The target was an RHS repeat protein from Clostridium.

Target sequence: MLSPYAYDLNGNRIEKVSSKHKNNYTYDSMNRLKDSSYDGRQESFTYDKVGNRLTKTTNGITDKYVYNVKNQLKELHQDSSTNLFTYDKQGNTIKEESNLGAKTFE

Starting minibinder: SDFELRYIQQAIAEDDLREAMRFALRNKSKLSEQARNFARNEAHQKLPTAKPKDAREIRRFLRRLQ

In silico complex, binder last:
Amino acid sequence: MLSPYAYDLNGNRIEKVSSKHKNNYTYDSMNRLKDSSYDGRQESFTYDKVGNRLTKTTNGITDKYVYNVKNQLKELHQDSSTNLFTYDKQGNTIKEESNLGAKTFE
Amino acid sequence: SDFELRYIQQAIAEDDLREAMRFALRNKSKLSEQARNFARNEAHQKLPTAKPKDAREIRRFLRRLQ
Repeated sequence: MLSPYAYDLNGNRIEKVSSKHKNNYTYDSMNRLKDSSYDGRQESFTYDKVGNRLTKTTNGITDKYVYNVKNQLKELHQDSSTNLFTYDKQGNTIKEESNLGAKTFE
Repeated sequence: SDFELRYIQQAIAEDDLREAMRFALRNKSKLSEQARNFARNEAHQKLPTAKPKDAREIRRFLRRLQ
């Protein structure tokens, strides 16, 4: 019986196989997820120097991520939406704004 | 190496935000700042399109992770 998982030399999971799915993953030199494939979905990721995700491309459509100086997600730009997040000093989200309207948390 | 970050990254790679959130809370005191920010940011990016039930779970996670 073959294991459903395979790993690279750094211990990252590079393959997961089940009865219905085969998932494959690749990693960059800093062991961060670079590419993922499953069920006809292909995703790829890029990062800034401190490890924040800058982009996610899913089947050719790219989402973009912008962070504040504290490395908290400030802007999320997706195919049909843009979402903005504001935080208090403790890091709690106090506001989410979108191209459809603003939300206030707590 | 940062075991908790790598675990959370792997759960996210499998599109399993719920497992990532559960693991992060269970291991809250051990999380590096990088691991905590990664989990928080991944939860935030799912929030705009989450169904009401999932959005409540994500908001609870964000409060408890703090």

All structures and binding effects described here were computed rather than measured.

## Candidate 1: E14D

E14D shortened the binder's Glu14, in helix 2, which formed salt bridges with target Arg13 and Lys16. The change left predicted binding about the same and was not kept. Asp14 retained both bridges and added a hydrogen bond to target Tyr25, suggesting that either acid could serve this basic patch.

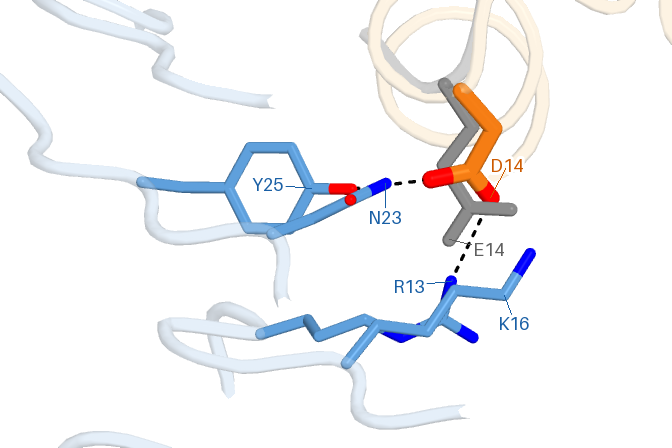
E14D beside target Arg13, Lys16 and Tyr25, with the old side chain gray, the new one orange and target residues blue. Only one of the repeated predictions is pictured each time, with dashes for its possible hydrogen bonds; a bond that most other predictions lack is treated as absent in the text.

## Candidate 2: I12L, E42L, P48Q

Binder Ile12 (helix 1) grazed target Arg53, with which binder Glu42 (helix 3) formed a salt bridge, while the binder's loop residue Pro48 rested against target Asn83. Built from the best design so far, the I12L/E42L/P48Q variant was predicted to bind more weakly and was dropped. It could not be placed reliably on the target, so no lost contact could be singled out.

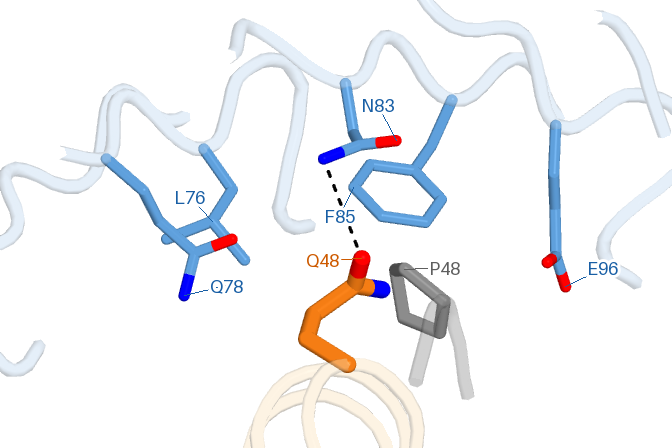
P48Q with target Gln78, Asn83 and Phe85.

## Candidate 3: Q9N, Q34L, L47Q

Binder Gln9 (helix 1) lay at the edge of target Asn31 and Arg32. In helix 3, Gln34 brushed target Val50 and Gly51, and Leu47 packed against target Phe105. Against the best design so far, Q9N/Q34L/L47Q was computed to be worse and was discarded. Its binding arrangement was uncertain; replacing a nonpolar contact with a polar amide at position 47 was one possible cause.

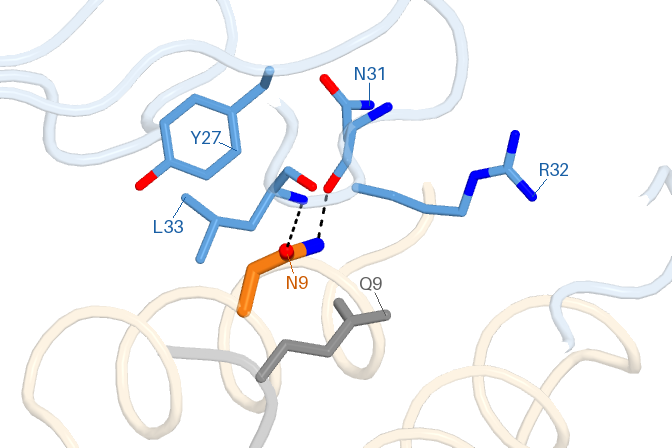
Q9N with target Asn31, Arg32 and Leu33.

## Candidate 4: N37W

N37W put a large aromatic ring in helix 3, where the binder's Asn37 only skimmed target Lys70 and Asn71. Its effect on predicted binding was negligible, and it was not retained. Trp37 remained just as peripheral, apparently finding no surface to bury, although binder Arg40 gained a hydrogen bond to the backbone of target Gly91.

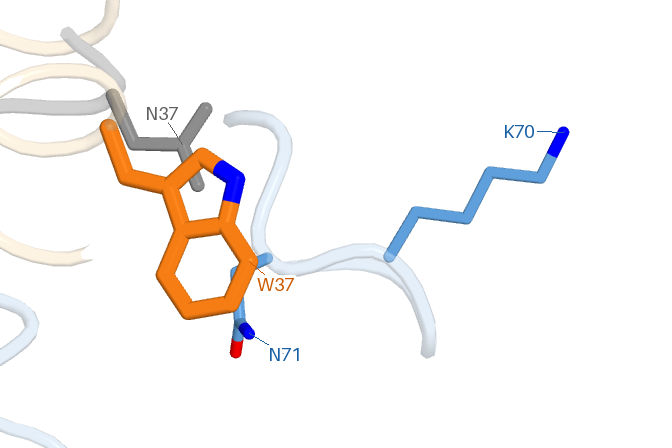
N37W with target Lys70 and Asn71.

## Candidate 5: E42Q, L47Y

E42Q neutralized the binder's partner for target Arg53, and L47Y enlarged the residue lying against target Phe105. The resulting variant was modelled as a weaker binder than the best design so far and was set aside. No dependable placement emerged, leaving the roles of charge and bulk unresolved.

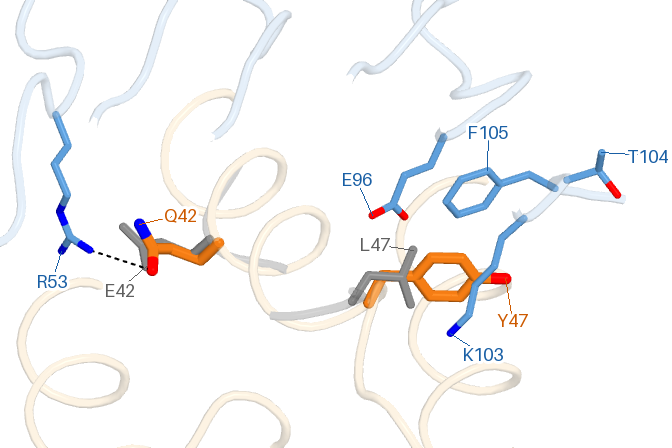
E42Q and L47Y with target Arg53, Glu96 and Phe105.

## Candidate 6: Q34I

Q34I introduced a branched hydrophobic side chain where binder Gln34 lightly met target Val50 and Gly51. Compared with the best design so far, the computed result was equivalent, and Gln34 stayed. Ile34 made only glancing contact with target Val50, probably too little for its hydrophobicity to matter.

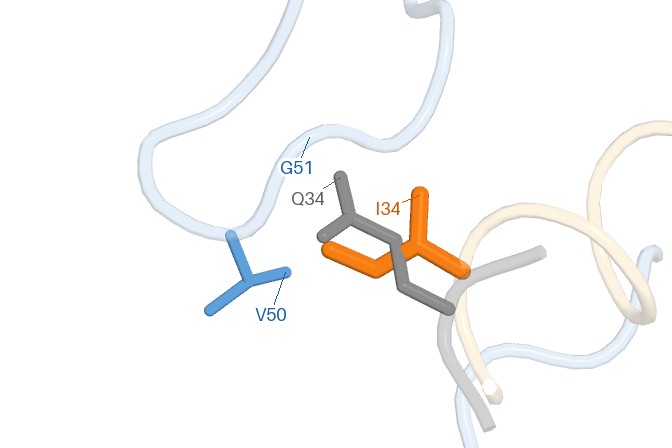
Q34I with target Val50 and Gly51.

## Candidate 7: H44Q, Q45K

H44Q and Q45K altered neighbors in helix 3. Binder His44 packed against target Tyr87 and Thr93 and hydrogen-bonded to the latter, while Gln45 lay against target Tyr65. The pair strengthened predicted binding, and both changes were carried forward.

Gln44 kept the Thr93 bond and packed against target Leu73, Phe85 and Tyr87; Lys45 contacted target Tyr65 and Leu73. Binder Phe38 also reached target Arg53, and Pro48 reached target Phe85. A flexible amide may have fitted the aromatic patch better than a rigid ring, though this candidate alone could not separate the changes.

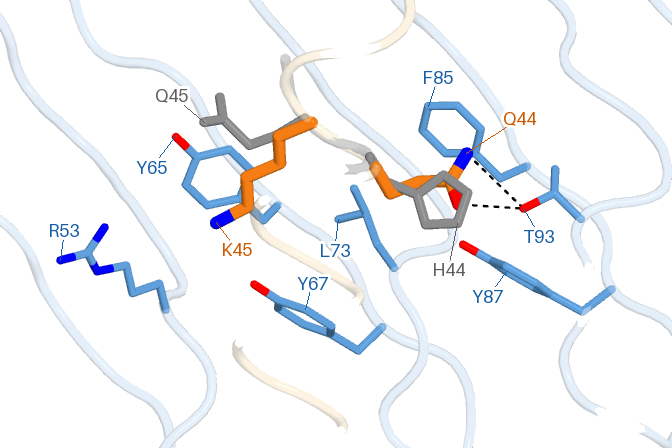
H44Q and Q45K with target Tyr65, Leu73, Phe85, Tyr87 and Thr93.

## Candidate 8: K45Q

K45Q restored the original glutamine where binder Lys45 packed against target Tyr65 and Leu73. Built from the best design so far, this variant was predicted to be the stronger binder and replaced it.

Gln45 packed against target Tyr65 and now hydrogen-bonded to it, which plausibly outweighed lost packing between binder Glu14 and target Lys16 and between binder Phe38 and target Arg53. Because only H44Q now distinguished the design from the start, that change could be credited with the net gain.

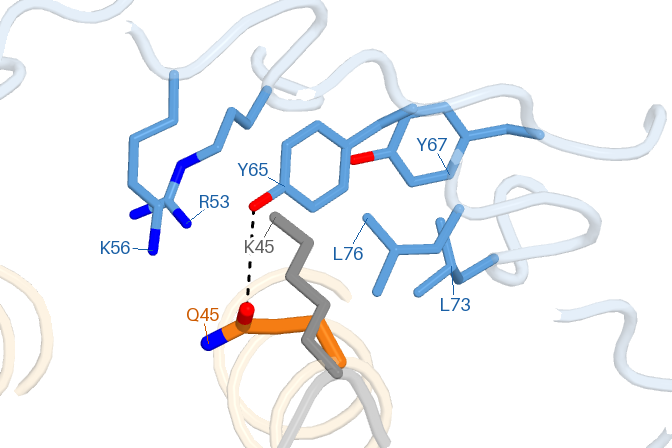
K45Q with target Tyr65, Tyr67 and Leu73.

## Candidate 9: R63I

R63I removed a positive charge from helix 4, where binder Arg63 had marginal contact with target Asn92. Relative to the best design so far, predicted binding was comparable, and the change was not adopted. Ile63 had no persistent partner, consistent with a position that contributed little.

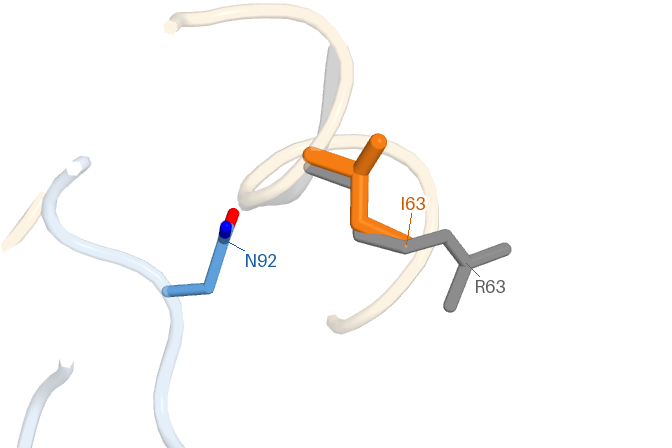
R63I with target Asn92.

## Candidate 10: N37H

N37H placed an imidazole ring where binder Asn37 grazed target Lys70 and Asn71. The change weakened predicted binding and was rejected. His37 packed against target Asn71 and binder Leu47 against target Glu96, but binder Arg40 lost a hydrogen bond to the Asn71 backbone. That loss may have mattered; size alone seemed an unlikely cause, since tryptophan had been tolerated in the starting design.

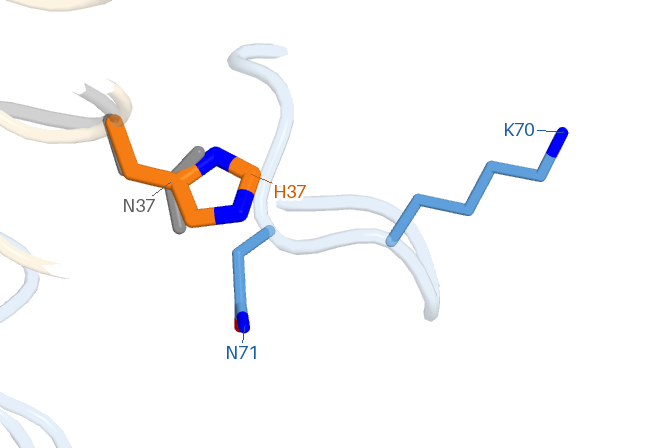
N37H with target Lys70 and Asn71.

## Candidate 11: E14S, R59Q

E14S removed the acid bridging target Arg13 and Lys16. R59Q replaced a helix 4 arginine that paired with target Glu96 and packed against Phe105, but sat near the like-charged Lys103. The variant was predicted to bind neither more nor less strongly than the best design so far and was not kept.

Ser14 packed against target Tyr5 and Tyr25 and hydrogen-bonded to Arg13 and, through its backbone, Lys16. Gln59 made no lasting contact. New hydrogen bonds and relief of repulsion may have offset the missing salt bridges.

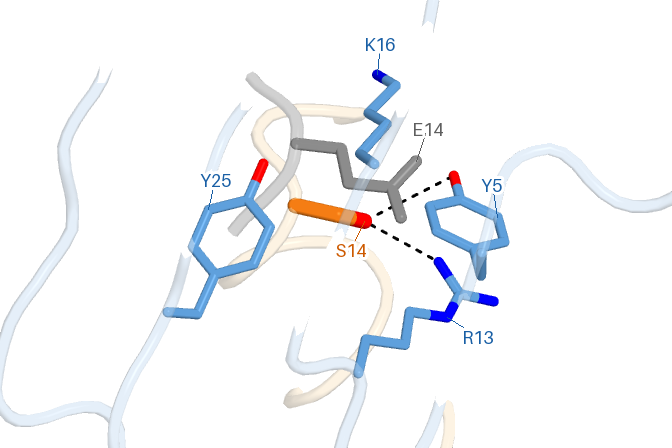
E14S with target Tyr5, Arg13, Lys16 and Tyr25.

## Candidate 12: Q10Y, D15V

Binder Gln10 (helix 1) lay against target Arg13 and hydrogen-bonded to its backbone and to Tyr27, whereas Asp15 (helix 2) had no regular partner. Against the best design so far, Q10Y/D15V was computed to be equivalent and was not pursued. Tyr10 preserved the Arg13 contacts and packed against target Tyr27, while Val15 met target Tyr38. Binder Ala13 shifted from target Leu33 to Tyr25, so contacts seemed to have been traded without net benefit.

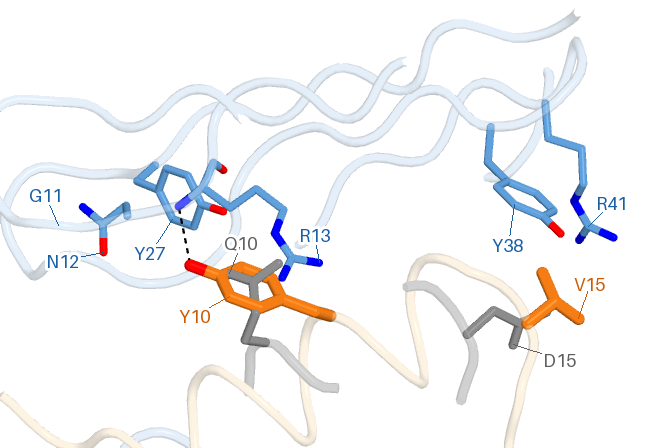
Q10Y and D15V with target Arg13, Tyr27 and Tyr38.

## Candidate 13: Q9Y, I12S, E42M

Binder Gln9 only brushed target Asn31 and Arg32, Ile12 grazed target Arg53, and Glu42 formed a salt bridge with that arginine. Together, Q9Y, I12S and E42M greatly strengthened predicted binding, and all were carried forward.

Tyr9 packed against target Arg32 and Tyr47 and hydrogen-bonded to the Gly51 backbone. The backbone of Ser12 bonded to target Arg53, and Met42 lay against the same residue. Binder Gln10 gained contacts with target Asn12 and Tyr27, while Glu14 left target Arg13. An aromatic anchor and a closer fit around Arg53 could explain the gain, but no change was isolated. The Glu42 salt bridge was evidently dispensable in this combination.

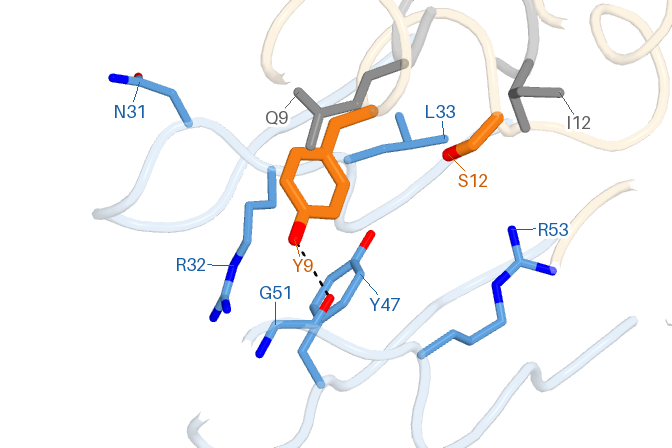
Q9Y and I12S with target Arg32, Tyr47, Gly51 and Arg53.

## Candidate 14: P48R, R59E, Q66Y

Binder Pro48 rested on target Asn83 and Phe85, Arg59 paired with target Glu96, and the terminal Gln66 skimmed the target's Gln90–Asn92 loop. Built from the best design so far, P48R/R59E/Q66Y was predicted to be a much weaker binder and was discarded.

Arg48 hydrogen-bonded to target Asn83 but left Phe85. Glu59 paired with target Lys103 and packed against Phe105, and Tyr66 met target Gly91. Farther away, binder Glu14 lost its salt bridge to target Arg53 and lay near the like-charged Glu43, suggesting that the disturbance spread across the interface.

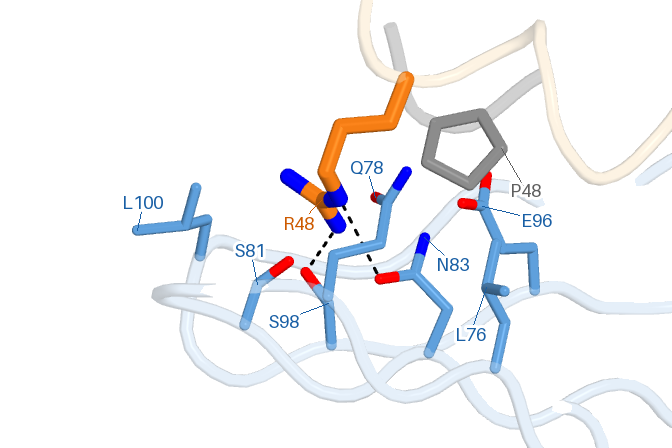
P48R with target Gln78, Asn83 and Glu96.

## Candidate 15: Y9D, E14Q, D15T

Binder Tyr9 contacted target Arg32, Tyr47 and Gly51. Glu14 now formed salt bridges with target Arg53 and Lys56, and Asp15 hydrogen-bonded to target His21 and Asn23 while packing against Tyr38. Compared with the best design so far, Y9D/E14Q/D15T was computed to be far worse and was dropped.

Asp9 bonded to target Tyr47 and paired with Arg53, but Gln14 merely packed against target Tyr25, and Thr15 against Tyr38. The Ser12 backbone bond to target Arg53 also disappeared. The new salt bridge apparently could not replace the combined aromatic and polar contacts.

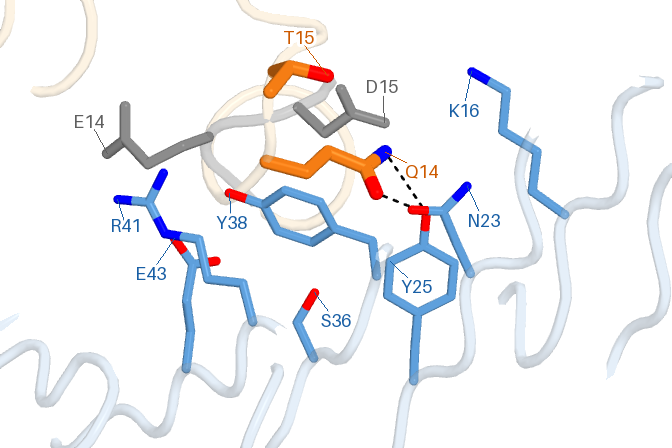
E14Q and D15T with target Asn23, Tyr25, Tyr38 and Glu43.

## Candidate 16: R6Y, N41V

Binder Arg6 (helix 1) hydrogen-bonded to target Asn12 and the Asn10 backbone and lay against Asn31. Asn41 (helix 3) packed against target Tyr67, Gln72 and Leu73 and bonded to the backbones of Asn71 and Leu73. R6Y with N41V sharply weakened predicted binding, and neither was kept.

The binder shifted: Tyr6 only grazed target Gly51, Val41 packed against target Tyr65 and Leu73, and Tyr9 lost its former partners. Valine has no side-chain hydrogen-bonding groups, and the original polar residues had probably helped hold both helices in place.

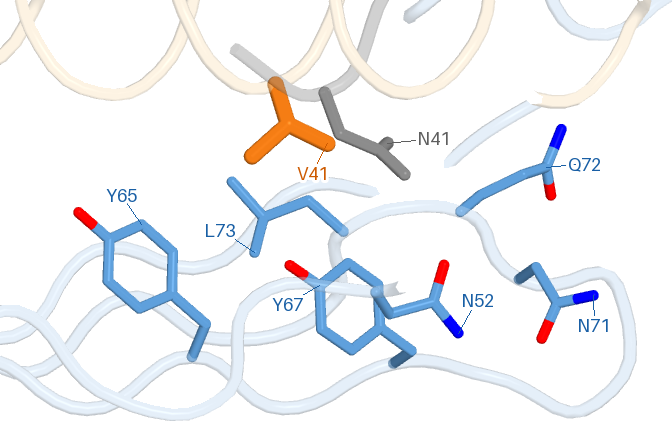
N41V with target Tyr65, Tyr67, Asn71 and Leu73.

## Candidate 17: Q10N, L47I

Binder Gln10 hydrogen-bonded to target Asn12 and packed against it and Tyr27, while Leu47 was now peripheral, near target Glu96. The Q10N/L47I variant was predicted to bind about as well as the best design so far, which was retained. Asn10 kept the Tyr27 packing and bonded through its backbone to target Arg13; Ile47 remained marginal. These conservative changes seemed to preserve the essential chemistry.

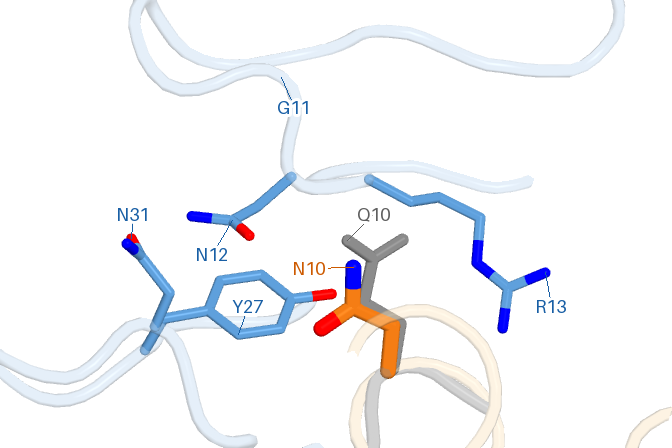
Q10N with target Asn12, Arg13 and Tyr27.

## Candidate 18: Q10L, E19I

Q10L and E19I made two polar binder residues hydrophobic: Gln10, which contacted target Asn12 and Tyr27, and Glu19 (helix 2), which paired with target Arg13. Against the best design so far, predicted binding was far worse, and both were rejected. Neither new residue held a stable contact, and binder Ser12 and Glu14 lost their backbone bonds to target Arg53 and Glu43, respectively. This region probably needed polar partners, although either change could have been responsible.

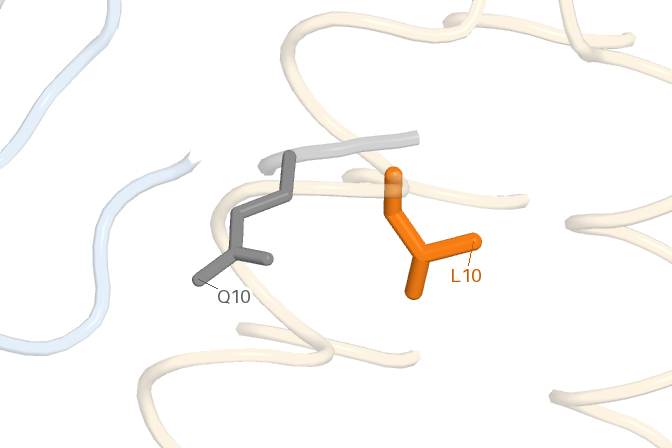
Q10L with the old binder laid onto the new pose and no target residue close enough to be drawn.

## Final design

Candidate 13 was the best overall, carrying Q9Y, I12S, E42M and H44Q. It was predicted to bind far better than the start, with a confidently modelled interface.

Final sequence: SDFELRYIYQASAEDDLREAMRFALRNKSKLSEQARNFARNMAQQKLPTAKPKDAREIRRFLRRLQ

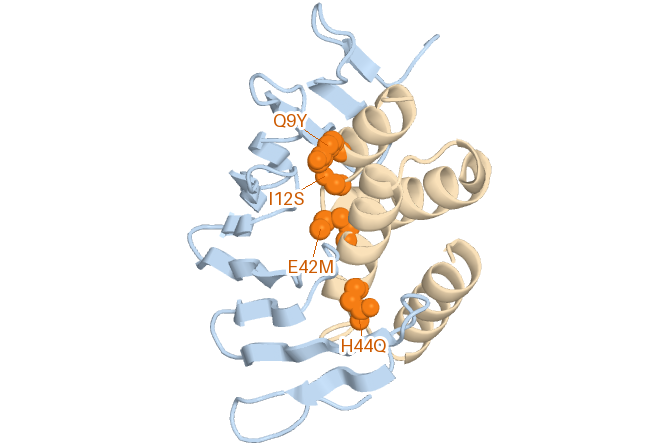
The final complex, with the target pale blue, the binder pale orange and side chains differing from the start as orange spheres.

In helix 3, the predictions favored amides that could both pack and hydrogen-bond: Asn41 at the target's Asn71–Leu73 backbone, Gln44 at target Thr93 and its neighboring aromatics, and Gln45 at target Tyr65. Glutamine outperformed histidine at 44 and lysine at 45. The largest predicted gain came jointly from aromatic Tyr9 against target Arg32 and Tyr47, and small Ser12 and flexible Met42 around target Arg53.

The favored design also placed Arg6 at target Asn10 and Asn12, with a polar-tipped residue at 10 near target Tyr27. Acids lined helix 2: Glu14 faced target Arg53 and Lys56, Asp15 faced His21 and Asn23, and Asp16 and Glu19 faced Arg13. Binder Pro48 and Arg59 met target Phe85 and Glu96, respectively.

The predictions disfavored histidine at 37 and gave no reward for hydrophobic changes at peripheral positions 34, 37 and 63. They also argued against combined changes that removed Tyr9 and the helix 2 acids, replaced Pro48 while reversing the charge at 59, or exchanged the polar anchors at 6 and 41, or at 10 and 19, for more hydrophobic side chains.